Target, a STAS domain protein from Euryarchaeota: MIKSEFKINACLQGSLKIMKIFKDLHDGICLMSISGRIDSNYSDDLERALNKAVNEYSKIIMDLKDTEYISSSGVRVLLAGKKMLREKNGEMILVSLQPVVRDVFEIAGLARLFLIKKTREDALSEMMRRP

Starting design, a 73-residue minibinder: QELSIKEIIKLLPKNLPSKYTKKFIKKLKKLGADKITVEELFDEFLDVANGSKDDKLYDGFFKTMAEAFKAAQ

Computed backbone of the complex, before any changes:
């Protein structure tokens, strides 16, 4: 398993709410873990990381276990990435949503747009069944 | 699953900025269909939004979806 850390400095001085992105590989499946807050300040950095992953992999698990918050711009990034994956017959699964983040996705329509699993292990099992 | 395009068009003006509303309504009417899936609706919206980073635009779209979904129940 190979991990990469993508650390993004908060804009301006001393912010303690840095979003961090980690990437692992499991049998050709990209596991992208995001910690902290996905707000408007970080949505561009998430988009760049996700676009790179979509260019390289057709199966991506977004692990949001340590994601404390997501803005509408962050949801847009995930949806754009899902659309790009669908265009190449790939798939995206979200896992381990915290209650606050889950509430954002429970707005009508959003939860229907994503396949959401409780754990990364459930998502891996799902993706390995669909070769 | 599917939402009424007429209902969506009715809801868009109160939820989105007018320039995006006009573009979106035009695209939806060009489909020539009565209904659209949620996924197709979002794909059309992403094209209209053209990479905008304005949270208010996305908030307005998500509110429109929520209202349209409630109307379908």
């Amino acid at each position: 398993m190979i991990k990469s850390e993508f650390k993004i400095n908060a804009c301006l001085q001393g912010s303690l709410k840095i979003m961090k992105i980690f990437k692992d590989l499991h049998d050709g499946i990209c596991l992208m873990s995001i910690s902290g807050r996905i707000d408007s300040n970080y949505s561009d950095d998430l988009e760049r990381a996700l676009n790179k992953a979509v260019n390289e992999y057709s199966k991506i698990i977004m692990d949001l276990k340590d994601t404390e918050y997501i803005s509408s711009s962050g949801v847009r990034v995930l949806l754009a990435g899902k659309k790009m994956l669908r265009e190449k017959n790939g798939e995206m699964i979200l896992v381990s949503l915290q209650p606050v983040v889950r509430d954002v996705f429970e707005i009508a329509g959003l939860a229907r747009l994503f396949l959401i699993k409780k754990t990364r292990e459930d998502a891996l099992s799902e993706m390995m069944r669909r070769p | 699953q599917e939402l009424s395009i007429k209902e969506i068009i009715k809801l868009l003006p109160k939820n989105l900025p007018s320039k995006y509303t006009k573009k979106f309504i035009k695209k939806l009417k060009k489909l020539g269909a009565d209904k659209i899936t949620v996924e197709e609706l979002f794909d059309e919206f992403l094209d209209v939004a053209n990479g905008s980073k304005d949270d208010k635009l996305y908030d307005g779209f998500f509110k429109t979806m929520a209202e349209a979904f409630k109307a379908a129940q």

The site is a mostly helical face of the target. It combines nonpolar residues (Val75, Leu79, Ala80, Ala108, Leu110, Leu113), positively charged ones (Arg76, Lys82, Lys83, Arg86, Arg112) and a run of serines from Ser71 to Ser73. The binder meets it mainly with its third and fourth helices.

Every structure here is computed, and every verdict on binding is drawn from those models rather than from measurement. Each variant is made from, and compared with, the best design so far, called the reference.

What does Phe62Ser do? In the binder's fourth helix, Phe62 rests against the target's Ser72, Val75, Leu79 and Leu110.

Prediction: The variant is a poorer predicted binder. It cannot be placed on the target with confidence, so its contacts are unknown. Serine is small and polar, and probably leaves bare the nonpolar patch that the ring covers.

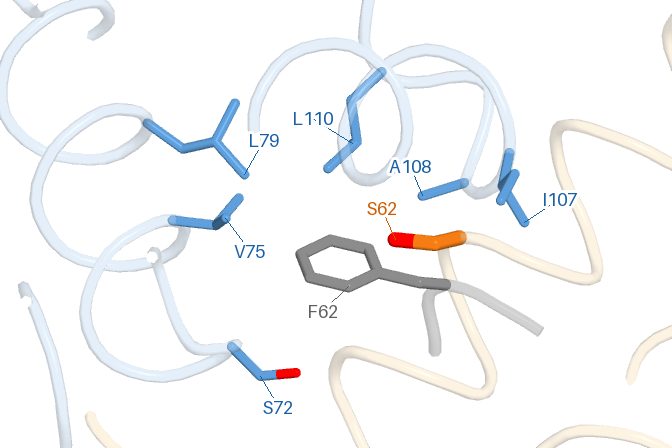
Phe62Ser near Ser72, Val75, Leu79 and Leu110, with the old side chain gray, the new one orange and the target's residues blue. The close-ups each come from a single predicted structure, whose polar contacts are dashed; the description keeps to bonds found in a majority of the models.

How does Met65His fare? Met65, a turn further along the same helix, only grazes the target's Ala108.

Prediction: This is a better predicted binder, and it becomes the reference. His65 hydrogen-bonds to the backbone of Ala108 and lies against Gly109. Elsewhere, the binder's Phe42 gains Leu110, while its Leu46 trades Ala80 for Leu79. The likely advantage is a ring nitrogen that can donate a hydrogen bond, which methionine lacks.

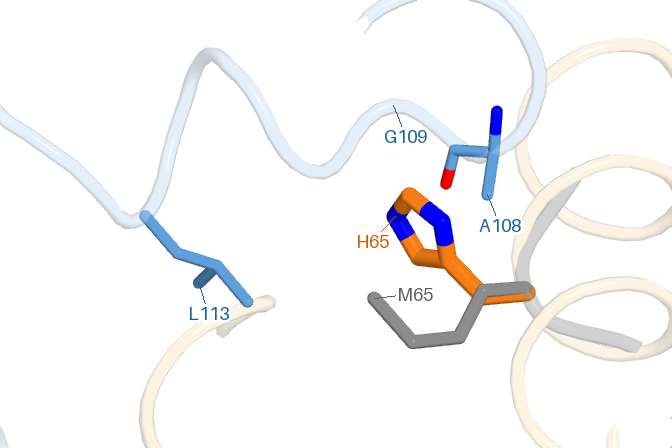
Met65His beside the target's Ala108, Gly109 and Leu113.

What happens with Phe42Tyr and Ala66Ser together? Phe42, in the binder's third helix, touches the target's Leu79, Leu110 and Leu113. Ala66, in the fourth, brushes Ile107 and Ala108.

Prediction: The pair makes a poorer predicted binder. Tyr42 keeps all three leucines, and Ser66 brushes only Ile107. Each replacement brings a hydroxyl into nonpolar surroundings, which may be costly, but their effects cannot be separated.

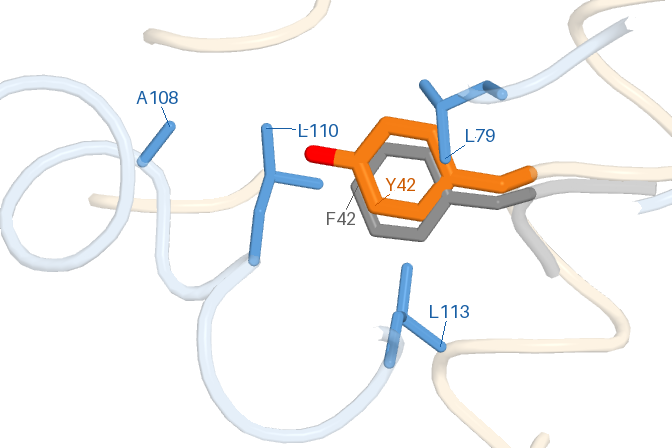
Phe42Tyr among the target's Leu79, Leu110 and Leu113.

What comes of Val38Glu? Val38, early in the binder's third helix, leans on the target's Leu113.

Prediction: A far better predicted binder results, and the reference now carries Glu38 along with His65. Glu38 forms a salt bridge with the target's Arg112, and the binder's Leu46 regains Ala80. Pairing with a positive charge, which valine cannot do, probably explains the gain.

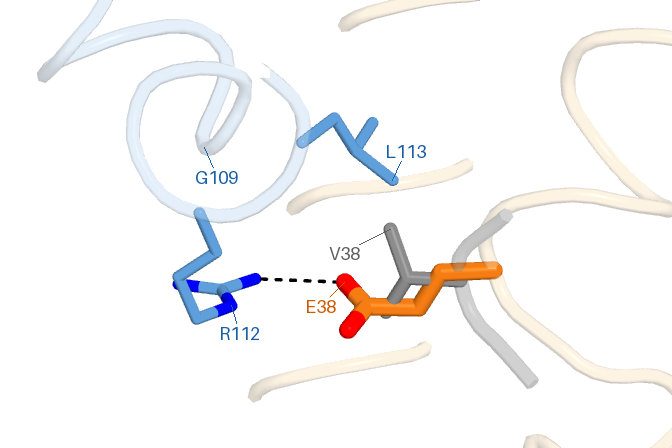
Val38Glu by the target's Gly109, Arg112 and Leu113.

Does Leu46Ile make a difference? From the binder's third helix, Leu46 nestles among the target's Arg76, Leu79, Ala80 and Lys83.

Prediction: Predicted binding is about the same, and the reference keeps leucine. Ile46 touches only Leu79 and Ala80. An equally large aliphatic side chain that still covers these two nonpolar residues seems to be enough.

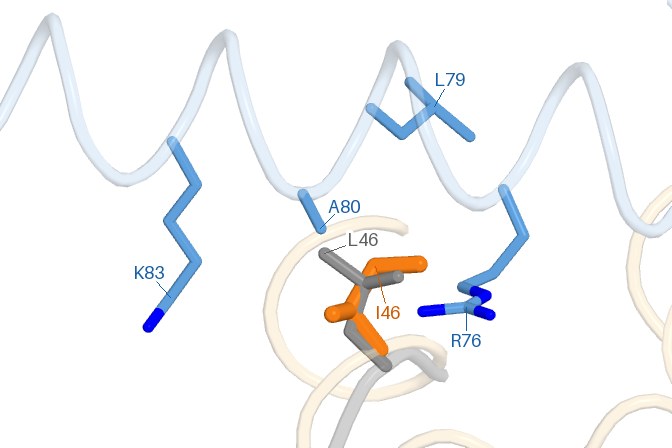
Leu46Ile facing the target's Arg76, Leu79, Ala80 and Lys83.

What is the effect of Glu38Asp? The binder's Glu38 holds the salt bridge with the target's Arg112.

Prediction: Aspartate gives a poorer predicted binder. The bridge survives, although the binder's Leu46 loses touch with Lys83. Charge alone does not seem to suffice: with one carbon fewer, the side chain may reach the arginine less comfortably, and aspartate is also less suited to a helix.

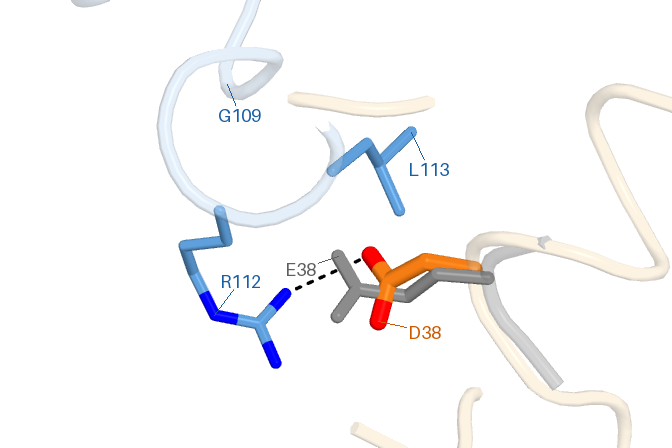
Glu38Asp near the target's Arg112 and Leu113.

How does Leu46Phe compare? The binder's Leu46 again starts in contact with the target's Arg76, Leu79, Ala80 and Lys83.

Prediction: This variant is a poorer predicted binder. Phe46 reaches just Arg76 and Leu79. The binder's Glu39 loses its salt bridge to Lys82, and its Asp43 bridges to Lys83 in place of Arg86. Since isoleucine is tolerated, the ring's bulk is the likely problem, disturbing the neighboring charge pairs.

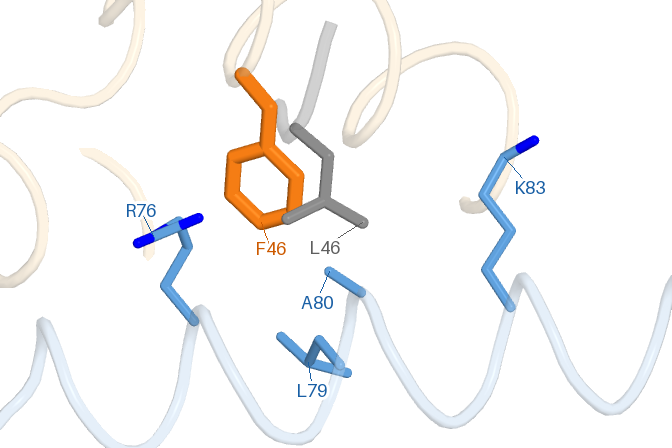
Leu46Phe against the target's Arg76, Leu79, Ala80 and Lys83.

What follows from combining Ser52Glu and Phe62Arg? Ser52, in a binder loop, just skims the target's Arg76. Phe62 covers Ser72, Val75, Leu79, Ala108 and Leu110.

Prediction: The combination is a far poorer predicted binder, and the model finds no reliable placement for it. Putting a charge on the nonpolar patch is a plausible cause, in line with the result for serine at 62, but Glu52 may contribute too.

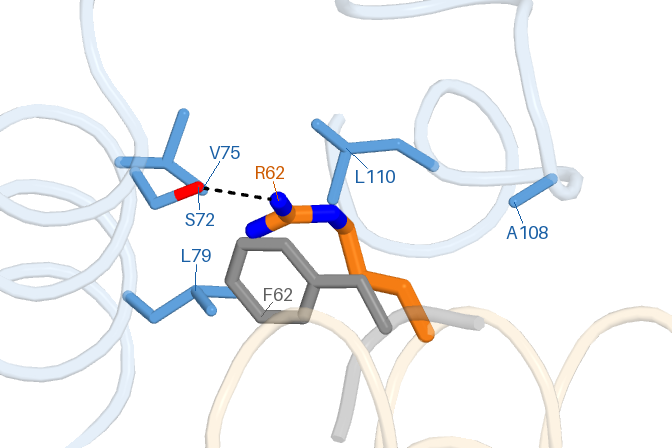
Phe62Arg over the target's Val75, Leu79, Ala108 and Leu110.

What does Tyr58Phe do? Tyr58, in the binder's fourth helix, lies along the target's Ser72, Ser73 and Arg76.

Prediction: Removing the hydroxyl leaves a poorer predicted binder. Phe58 retains Ser72 and Arg76 but not Ser73, and the binder's Leu46 loses Ala80. This polar stretch may prefer a larger ring with a polar group, although no hydrogen bond from the tyrosine is seen.

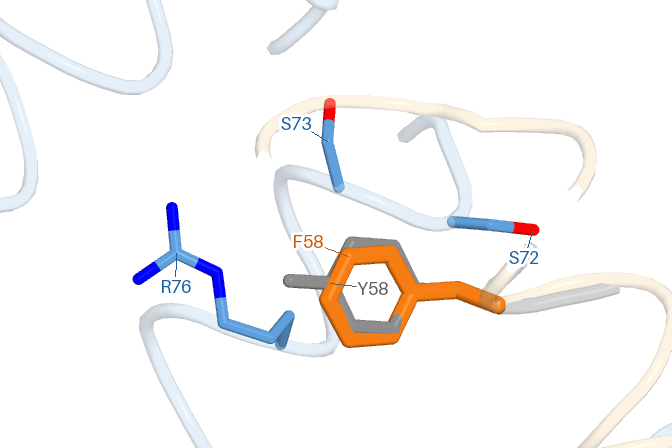
Tyr58Phe alongside the target's Ser72, Ser73 and Arg76.

How do Phe42Ile and Tyr58Trp fare as a pair? The binder's Phe42 contacts the target's Leu79, Leu110 and Leu113, and its Tyr58 contacts Ser72, Ser73 and Arg76.

Prediction: Together they give a better predicted binder, and both join the reference. Ile42 touches only Leu79, Trp58 keeps all three partners, and the binder's Asn50 gains a hydrogen bond to Arg76. Tryptophan's broad ring may suit the arginine and serines, or the smaller isoleucine may let the helices settle differently. Neither replacement is tested alone.

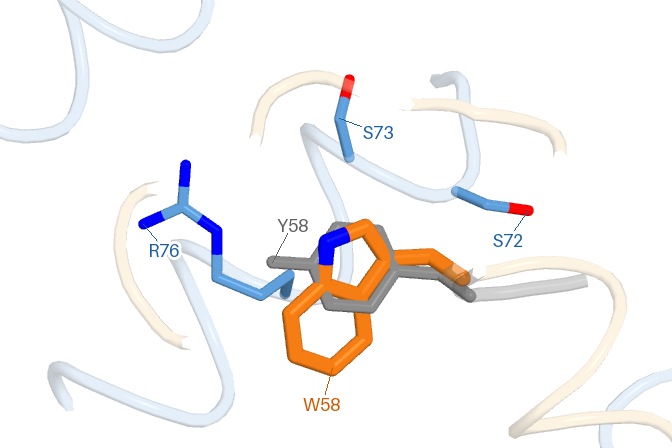
Tyr58Trp next to the target's Ser72, Ser73 and Arg76.

Does Glu44Ile matter? Glu44 is in the binder's third helix and has no lasting contact with the target.

Prediction: The variant is neither a better nor a poorer predicted binder, so the reference stands. Ile44 also stays clear of the target, which probably explains why losing the charge counts for so little.

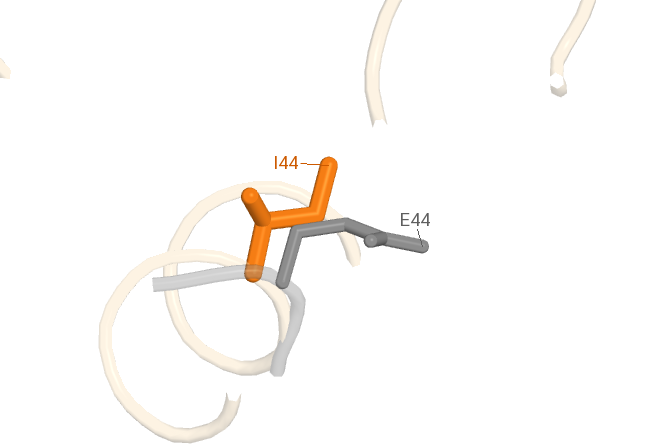
Glu44Ile, with no target residue near enough to be drawn.

What about Ile8Val with Glu40Lys? Ile8 is in the binder's first helix and Glu40 in its third, and neither steadily touches the target.

Prediction: There is no real change in predicted binding, and neither replacement is kept. Both new residues remain off the interface, apparently far enough for even a charge reversal to be tolerated.

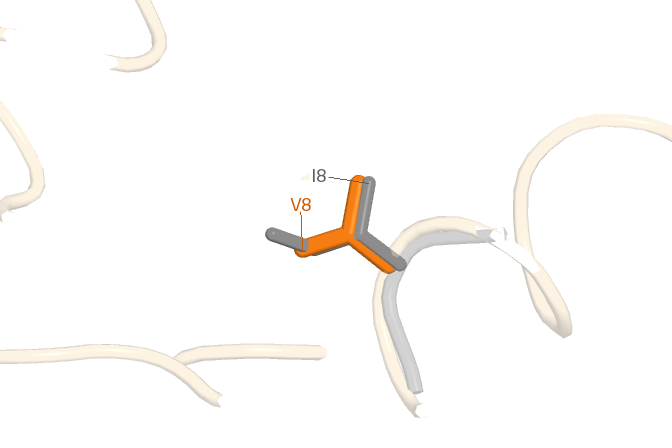
Ile8Val, with no target residue close enough to show.

What comes of Phe69Ile? Near the end of the binder's fourth helix, Phe69 rests on the target's Arg112.

Prediction: It is a comparable predicted binder, and Phe69 stays. Ile69 touches Gly109 as well as Arg112, and the binder's Ala66 settles against Ala108. An aromatic ring seems unnecessary here, and the added contacts bring no clear benefit.

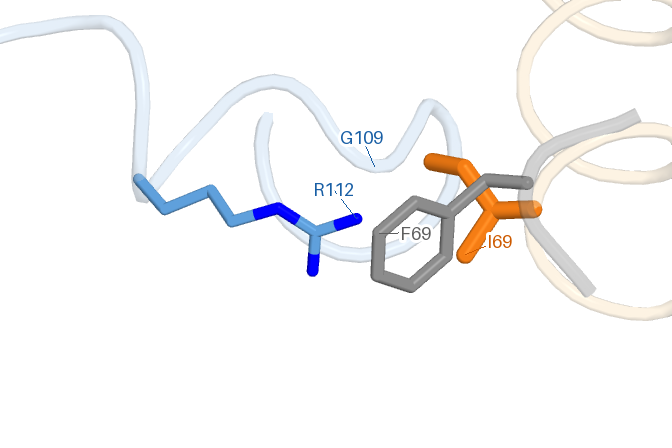
Phe69Ile beside the target's Gly109 and Arg112.

How does Ala66Leu turn out? The binder's Ala66 makes only glancing contact with the target's Ile107 and Ala108.

Prediction: Predicted binding holds about level, so alanine remains. Leu66 brushes the same two residues plus Gly109, none of them firmly. The position seems to have room for more bulk but no pocket to fill.

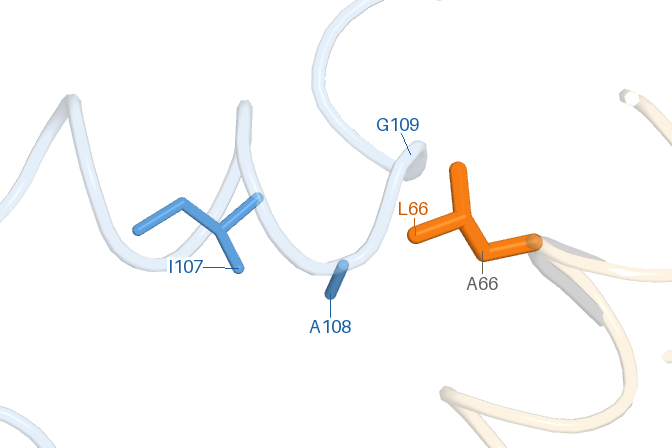
Ala66Leu near the target's Ile107, Ala108 and Gly109.

What happens with Glu38Ile? In the current reference, the binder's Glu38 pairs with the target's Arg112 and also lies against Leu113.

Prediction: The result is a far poorer predicted binder. Ile38 keeps Leu113 but has no salt bridge, much like the original valine. Taken with the aspartate variant, this suggests that the position needs both a negative charge and glutamate's reach.

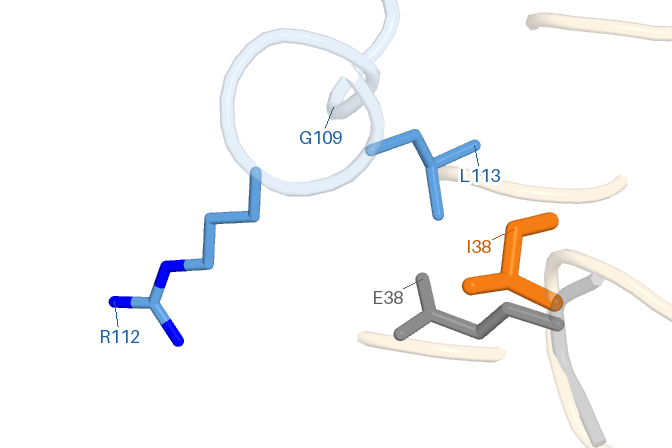
Glu38Ile by the target's Arg112 and Leu113.

What is the effect of Asp43Leu? Asp43, in the binder's third helix, touches the target's Lys83 and forms a salt bridge with Arg86.

Prediction: Leucine makes for a poorer predicted binder. It still touches Lys83, but the bridge to Arg86 is gone, as is one between the binder's Asp47 and Lys83. Nonpolar contact apparently cannot replace charge pairing on this positive stretch.

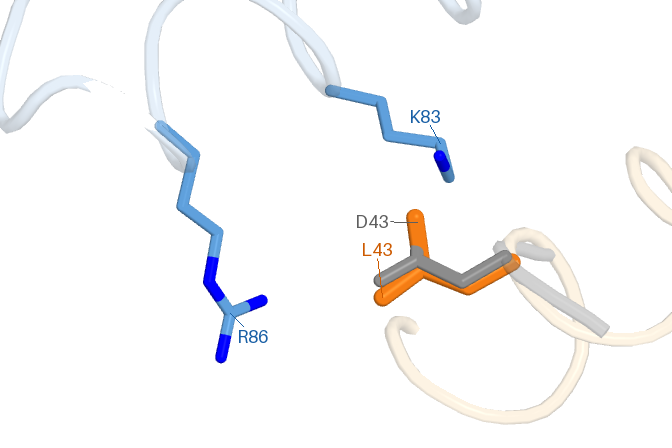
Asp43Leu facing the target's Lys83 and Arg86.

What does Gly51Asp do? Gly51, in the loop between the binder's third and fourth helices, lightly touches the target's Arg76.

Prediction: The variant is a similar predicted binder and is not adopted. Asp51 makes no steady contact with the target. The backbone of the binder's Asn50 gains a hydrogen bond to Arg76, while its Lys53 fits less closely against the target's Asp44. An acid near an arginine seems to add little unless the two actually pair.

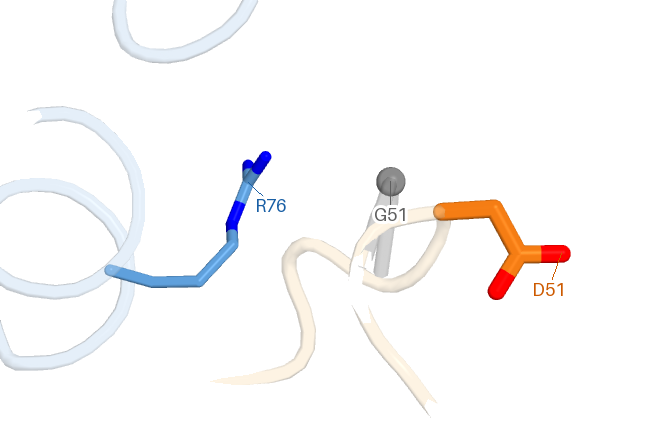
Gly51Asp near the target's Arg76.

The best design overall carries Val38Glu, Phe42Ile, Tyr58Trp and Met65His. It is a far better predicted binder than the starting design, and its interface is modelled with confidence.

Final design: QELSIKEIIKLLPKNLPSKYTKKFIKKLKKLGADKITEEELIDEFLDVANGSKDDKLWDGFFKTHAEAFKAAQ

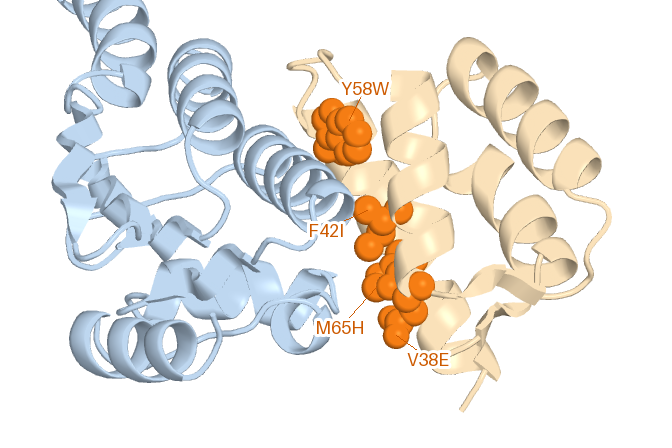
The final complex, with the target pale blue, the binder pale orange and the side chains that differ from the start as orange spheres.

For this target, the predictions favor a nonpolar center bordered by acidic side chains. In the center, the binder's Phe62 covers the target's Val75, Leu79, Ala108 and Leu110, and leucine or isoleucine at binder position 46 meets Leu79 and Ala80. Trp58, lying along the target's serines and Arg76, is favored in combination with Ile42. His65 supplies a hydrogen bond to the target's backbone at Ala108.

Along the border, the clearest preference is for the binder's Glu38 opposite the target's Arg112, followed by its Asp43 opposite Arg86. The binder's Glu39 and Asp47 add salt bridges to the same positive face, its Lys53 pairs with the target's Asp44, and its Asn50, Asp55 and Asp59 hydrogen-bond to Arg76 and the serines, though none of these is tested by replacement.

The predictions argue against a small polar residue at binder position 62, and probably a charged one, as well as phenylalanine at 46 or 58, a shorter acid at 38, and nonpolar residues at 38 or 43. The replacements tried at 8, 40, 44, 51 and 69, and leucine at 66, leave predicted binding essentially unchanged.